# Reading a minibinder's interface with TehB

The target is the tellurite resistance methyltransferase TehB from Ignatzschineriaceae.

Target sequence: MNAKYPIDYFHTTYGLTMPHTDIVKAAELITPCAAFDLGCGQGRNSLFLSSLGFEMTSRDVNPRSIDFLKDVMAKEHITNIDAAEYDINTANITGMYDFIFSTVVFMFLQADRVPAIIENMQTHTRAGGYNLIVSAMDTEKYPCDQGFSFTFKEGELQDYYKDWEILQYNEEVGELHRLDKDGNRVKLQFATMLAQRTA

Starting minibinder: MSESFESLRDFVEDLEDVDDDEEFLDNVEEVLDFLEDNRDDDQDIISARRIVLESFFEGEDGPYGSFSAGGYSSEEARFLIKFLRHRMR

Co-folded model of the target and the binder:
Amino acid sequence: MNAKYPIDYFHTTYGLTMPHTDIVKAAELITPCAAFDLGCGQGRNSLFLSSLGFEMTSRDVNPRSIDFLKDVMAKEHITNIDAAEYDINTANITGMYDFIFSTVVFMFLQADRVPAIIENMQTHTRAGGYNLIVSAMDTEKYPCDQGFSFTFKEGELQDYYKDWEILQYNEEVGELHRLDKDGNRVKLQFATMLAQRTA
Amino acid sequence: MSESFESLRDFVEDLEDVDDDEEFLDNVEEVLDFLEDNRDDDQDIISARRIVLESFFEGEDGPYGSFSAGGYSSEEARFLIKFLRHRMR
């Protein structure tokens, strides 16, 4: 796999967060293809995949984030990203993709729209294509106190993809920098899933 | 751009000039508290919260590695603030 840029180029040059580690891992498996970055922010994952030759559709609701990404694309003469404003809650992806992903986004979506959003991702993924989702959970052992609009329950994300081939799934616990009233690090559980559509 | 986001951006800009590590870390905690207190319906505040979450929950291979596994040092906090400032422009 030949990258046009070092993996840290956009971090060191433009101050972006490094690409998400699970996106980097997925790129070792997935051959460059048509991909959809659902909630792309300023483009840390989109710019990384673009550098590998992916044809990116990159969408975020924040117009300032999209403007930032477009400025980077203009400065670097990047032509394989189609960046635009989009509200994920509308569940209105158009076209077909080989890889649709969303990292650290679902917790900010409307809870009653999440089933439609996931269905929209699934139906717009070609047979043999992939979905990747990373998002916060609220579980009995690790209750979420972050006031997110949506959280996955234990096993819930996995259940949405029960008819797909699950290539990676975990519900690992992370720690926030913030301390609770007893002086302990606040803990938050995250669901991570990579799934492949079988047919 | 909301008044909340502009206030945060201005505070973050001034924070880079704080040389004392204890004072700096206290101010970083104020940034994080501000983001939590203003979390509703402002896309710029949501985007900033997301940047912080990305920085702290990216697992052991993320750019700040240790944030998600434990506390943070003054050096790690200074990197977070530098990147947050840059991305709020």
């Amino acid at each position: 796999m030949n990258a046009k840029y070092p993996i840290d180029y956009f971090h060191t040059t433009y101050g972006l967060t490094m690409p998400h580690t699970d996106i980097v891992k997925a790129a070792e498996l997935i051959t460059p293809c048509a991909a959809f970055d659902l909630g792309c922010g300023q483009g840390r994952n989109s710019l990384f995949l673009s550098s590998l030759g992916f044809e990116m559709t990159s969408r975020d609701v924040n117009p300032r984030s999209i403007d930032f990404l477009k400025d980077v694309m203009a400065k670097e003469h990047i032509t394989n990203i189609d960046a635009a404003e989009y509200d994920i809650n509308t569940a209105n992806i158009t076209g077909m993709y080989d890889f649709i992903f969303s990292t650290v986004v679902f917790m900010f979506l409307q809870a009653d729209r999440v089933p439609a959003i996931i269905e929209n991702m699934q139906t717009h993924t070609r047979a043999g294509g992939y979905n990747l989702i990373v998002s916060a959970m609220d579980t009995e052992k690790y209750p979420c106190d972050q006031g997110f609009s949506f959280t996955f329950k234990e096993g819930e994300l996995q259940d949405y993809y029960k008819d797909w081939e699950i290539l990676q799934y975990n519900e690992e616990v992370g720690e926030l920098h913030r301390l609770d009233k007893d002086g302990n690090r606040v803990k938050l559980q995250f669901a991570t899933m990579l799934a492949q559509r079988t047919a | 751009m909301s008044e909340s986001f502009e206030s945060l951006r201005d505070f973050v800009e001034d924070l880079e000039d704080v040389d004392d590590d204890e004072e700096f870390l206290d101010n970083v905690e104020e940034v994080l508290d501000f983001l939590e207190d203003n979390r509703d319906d402002d896309q710029d505040i949501i985007s900033a919260r997301r940047i912080v979450l990305e920085s702290f929950f990216e697992g052991e291979d993320g750019p700040y590695g240790s944030f998600s596994a434990g506390g943070y040092s003054s050096e790690e906090a200074r990197f977070l603030i530098k990147f947050l400032r840059h991305r709020m422009r």

Every structure and every effect on binding described here is computed rather than measured.

## Round 1

Were the binder to carry P63->S, how would it fare relative to the starting design?

Prediction: Likely better, so the mutation stays. The loop proline rests against target T17 and M18, whereas serine holds no lasting contact. Binder E54 now reaches target T17, so a more flexible loop may let nearby residues settle.

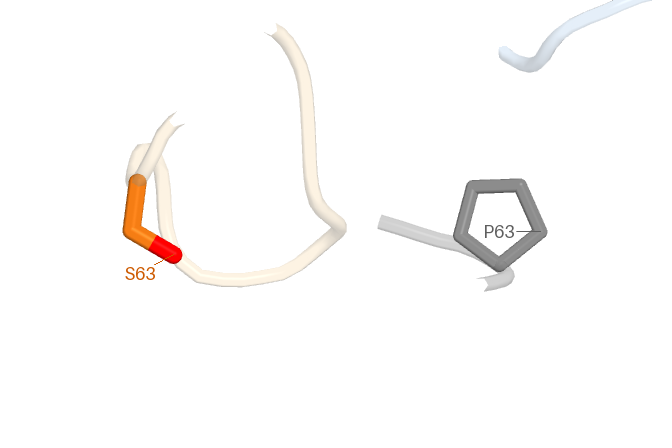
P63->S, with the old binder laid onto the new pose, the old side chain gray and the new one orange; target residues, blue elsewhere, are too distant to draw. In every panel, a dashed line is a polar contact in that particular model; the text follows the consensus of the predictions, so the two can differ.

## Round 2

Is R50->M likely to hurt the interaction?

Prediction: Yes, severely, and R50 stays. From helix 3, the arginine forms a salt bridge with target D60, hydrogen-bonds to the backbone of G39, T103 and V104, and lies against F108. The variant cannot be placed reliably, probably because methionine offers neither the charge nor the hydrogen-bond donors.

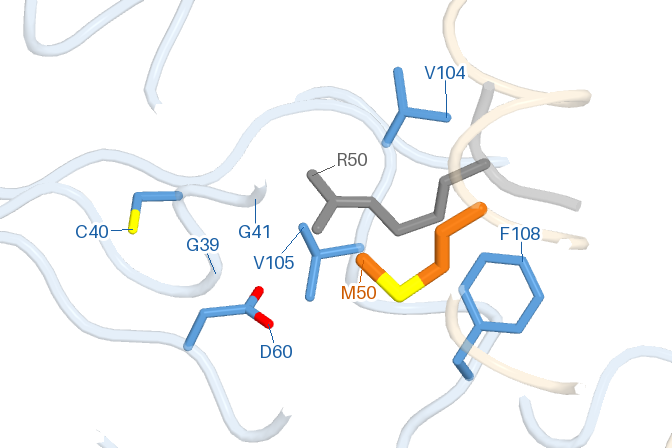
R50->M among target G39, D60, V104 and F108.

## Round 3

What does E36->Q do to recognition of the target?

Prediction: Recognition looks essentially the same, and E36 remains. This helix 2 position trades a salt bridge with target R178 for a hydrogen bond to it and contact with Q146, apparently an even exchange.

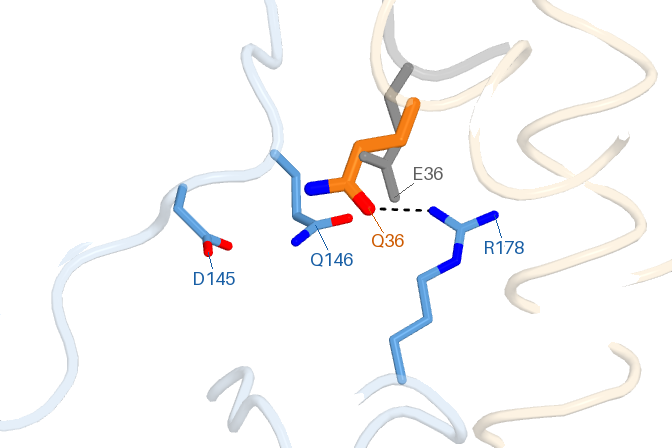
E36->Q beside target D145, Q146 and R178.

## Round 4

How would F5->N + D33->Q + Q43->N fare against the best design so far?

Prediction: Likely on par, and none is kept. Binder position 5 in helix 1 loses a faint touch on target R64, and position 33 in helix 2 loses its salt bridge to target R178. In helix 3, N43 still holds target N62 but lets go of V61. The pose shifts and binder F79 meets target G15, perhaps offsetting the losses.

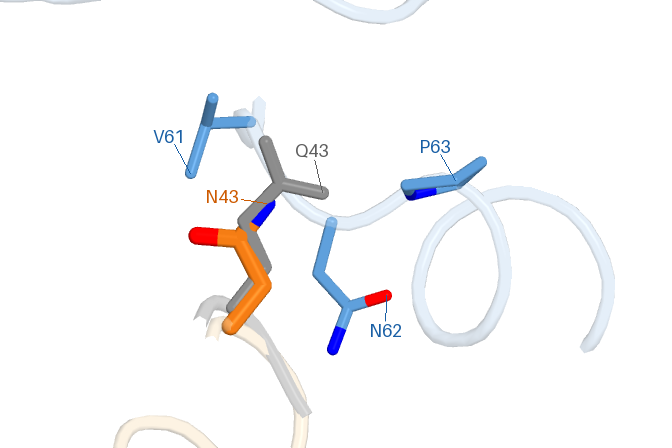
Q43->N beside target V61, N62 and P63.

## Round 5

Would D44->Y + E58->W + R87->N harm the interaction?

Prediction: Yes, it likely would, so the set is dropped. Binder D44 in helix 3 and E58 in the following loop form salt bridges with target R64 and R44 respectively, while R87 in helix 4 hydrogen-bonds to target G15 and Q42. The variant has no dependable pose. Losing these polar links may be responsible, but no single mutation can be blamed.

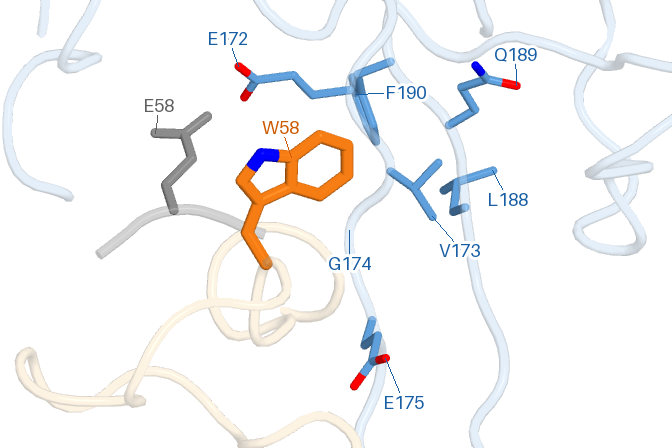
E58->W, laid onto the earlier design's pose, near target E172, G174, L188 and F190.

## Round 6

How does R50->V + E54->K + E60->R affect recognition?

Prediction: Recognition suffers greatly, and all three are discarded. No trustworthy pose emerges. Valine cannot reproduce the polar network of binder R50, and lysine puts a positive charge where E54, also in helix 3, pairs with target R44. Both are plausible causes, whereas binder E60 in the loop has no stable contact to lose.

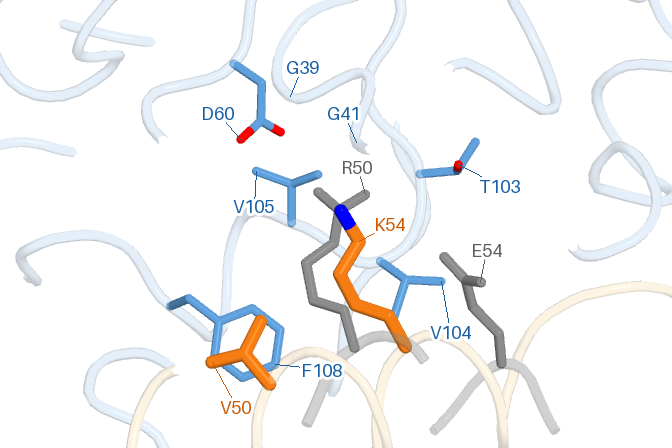
E54->K and R50->V with target G39, D60, T103, V104 and F108.

## Round 7

Were the binder to carry F83->N, how would it compare with the best design so far?

Prediction: Likely better, and N83 is carried forward. On helix 4, phenylalanine lies against target G15 and L16, while asparagine touches only G15. Binder E36 also loses its salt bridge to target R178, so the contacts do not explain the gain.

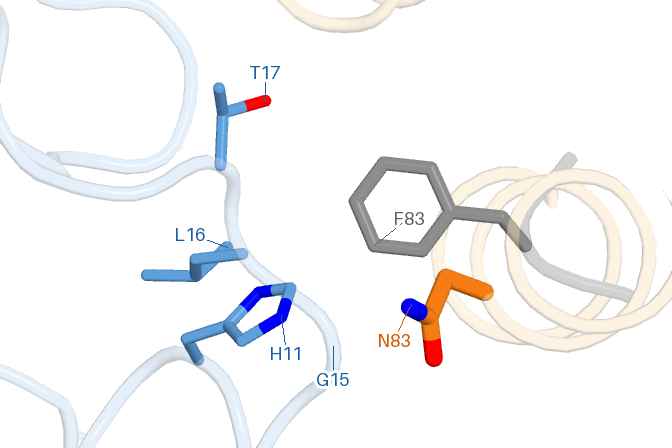
F83->N near target H11, G15, L16 and T17.

## Round 8

Is F79->Q likely to weaken the interaction?

Prediction: No, it should actually help, and it is kept. This helix 4 position gives up its contact with target H11, while the salt bridge from binder E36 to target R178 returns. The benefit may therefore be indirect.

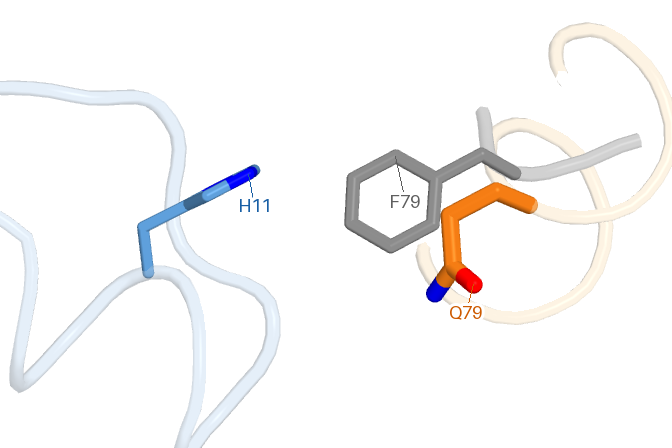
F79->Q beside target H11.

## Round 9

What effect does I51->T have on recognition?

Prediction: Recognition suffers, so I51 stays. In helix 3, isoleucine only grazes target Q42, and threonine only grazes T17. However, binder R87 loses contact with target L16, its hydrogen bond to T17 and its backbone hydrogen bond with Q42. The larger, nonpolar isoleucine may help hold helix 4 in place.

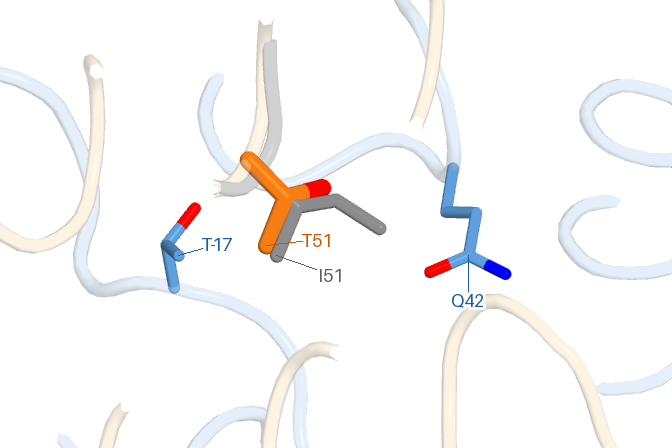
I51->T near target T17 and Q42.

## Round 10

How would a binder with M1->Q fare against the best design so far?

Prediction: Likely worse, and M1 remains. Either residue at the binder's N-terminus just brushes target R64, and binder Y64 even gains contact with target V104. These contacts leave the decline unexplained.

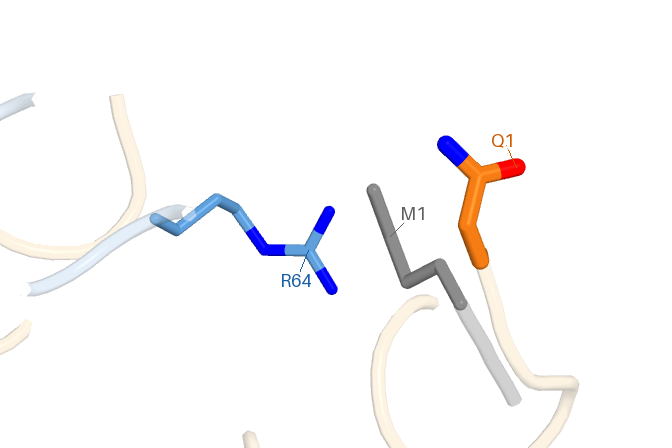
M1->Q beside target R64.

## Round 11

Should we expect E60->D to hurt the interaction?

Prediction: No, it probably stays the same, and the mutation is not adopted. Binder E60 sits against target E172, bringing like charges together. The shorter aspartate withdraws, so reduced repulsion and lost contact may cancel.

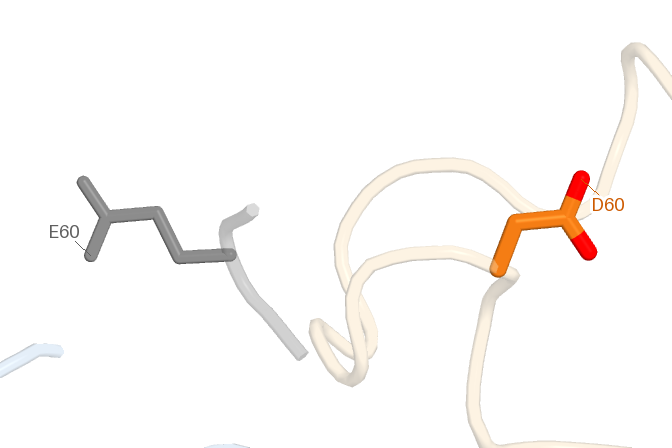
E60->D, with the old binder laid onto the new pose and no target residue near enough to draw.

## Round 12

What happens to recognition with S68->Y?

Prediction: It suffers, and S68 stays. The loop serine skims target R185, while tyrosine skims E175, and binder R50 gains contact with target V104. The ring seems to find no pocket, though nothing here clearly accounts for the loss.

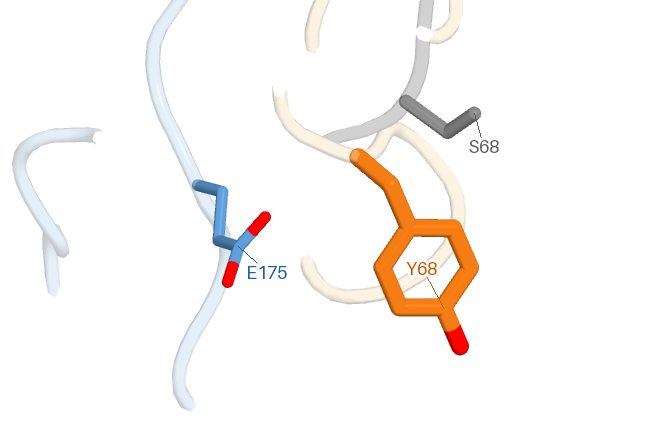
S68->Y near target E175, with the old binder laid onto the new pose.

## Round 13

Were the binder to carry F5->S + E60->S + R87->F, how would it fare?

Prediction: Likely better than the best design so far, and all three are kept. Binder position 5 has no lasting target contact either way, while S60 removes a negative charge beside target E172. F87 gives up the arginine's hydrogen bonds to target T17 and Q42 and lies against Q42 and R64.

Elsewhere, binder D44 and Q79 gain packing with target R64 and H11 respectively, while binder E36 loses its salt bridge and R49 leaves target F148. Charge relief and new packing could both contribute, but their shares cannot be separated.

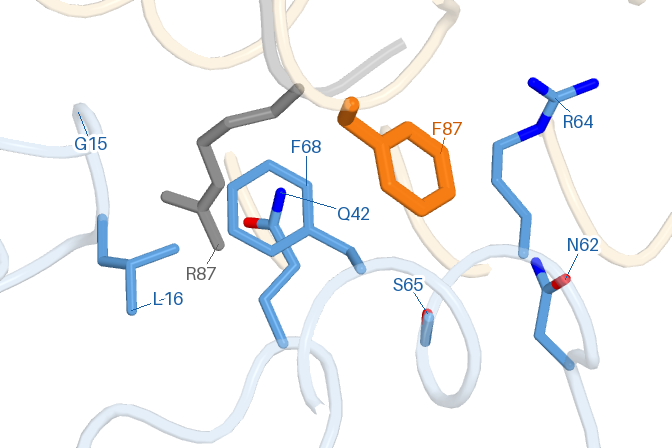
R87->F among target Q42, R64, S65 and F68.

## Round 14

Is L32->V + F56->Y + F57->L likely to damage the interaction?

Prediction: Yes, it likely is, and the set is left behind. Binder position 32 in helix 2 stays marginal to target R178, and Y56 in helix 3 adds target L176 to its H177 contact. In the loop, F57 nestles among target G174, L176, L188 and F190, whereas leucine reaches only V104 and F190.

Binder E58 gains contacts with target T17 and M18, without rescuing the result. A poorer fit at position 57 is a reasonable suspect, though it is not tested alone.

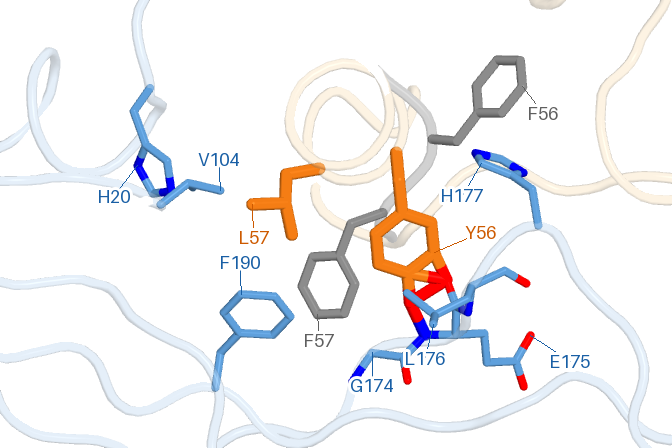
F57->L and F56->Y with target V104, G174, L176, H177 and F190.

## Round 15

How does R39->E + E58->R + D61->H change recognition?

Prediction: Recognition improves, and all three loop mutations are kept. Binder position 39 loses a light touch on target Q146 and G147. Positions 58 and 61, which lack steady partners going into this round, now engage: R58 makes backbone hydrogen bonds with target H20 and T21, and H61 hydrogen-bonds to target E172.

Binder D33 also gains contacts with target H177 and R178, although R50 loses its bond to target T103 and E36 nears the like-charged target D145. A less acidic loop around positions 58 to 61 may suit this surface, but no mutation earns the credit alone.

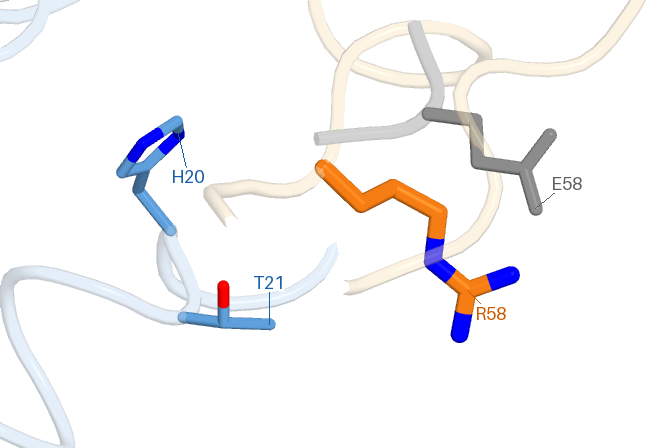
E58->R beside target H20 and T21, with the old binder laid onto the new pose.

## What the predictions favor

The best design overall comes from round 15 and is predicted to bind far better than the start. It carries F5->S + R39->E + E58->R + E60->S + D61->H + P63->S + F79->Q + F83->N + R87->F.

Final sequence: MSESSESLRDFVEDLEDVDDDEEFLDNVEEVLDFLEDNEDDDQDIISARRIVLESFFRGSHGSYGSFSAGGYSSEEARQLIKNLRHFMR

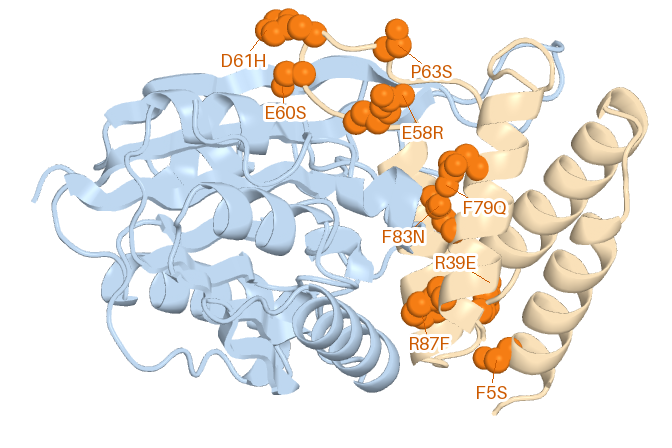
The final complex, with the target pale blue, the binder pale orange and side chains that differ from the start as orange spheres.

The predictions favor an interface built on binder helix 3. Arginine at 50, paired with target D60 and nearby backbone, has the clearest support. Around it, acidic D44 and E54 meet target R64 and R44, polar Q43 and S47 engage target N62, and nonpolar I46 and L53 cover target F108. Just beyond, aromatic F57 fits against target L176, L188 and F190.

In the binder's loop, the favored combination is serine at 60 and 63, arginine at 58 and histidine at 61, with S60 hydrogen-bonding to target D22, Q168 and N170 in the final model. Helix 4 does better with polar amides at 79 and 83 and accommodates phenylalanine at 87. Acidic residues on helix 2 face target R178, although glutamine appears tolerated at 33 or 36.

The predictions disfavor a nonpolar replacement for binder R50, threonine at 51, glutamine at 1 and tyrosine at 68. With less certainty, since these mutations come in groups, they also argue against reversing the charge of E54, removing that of D44 or shrinking F57.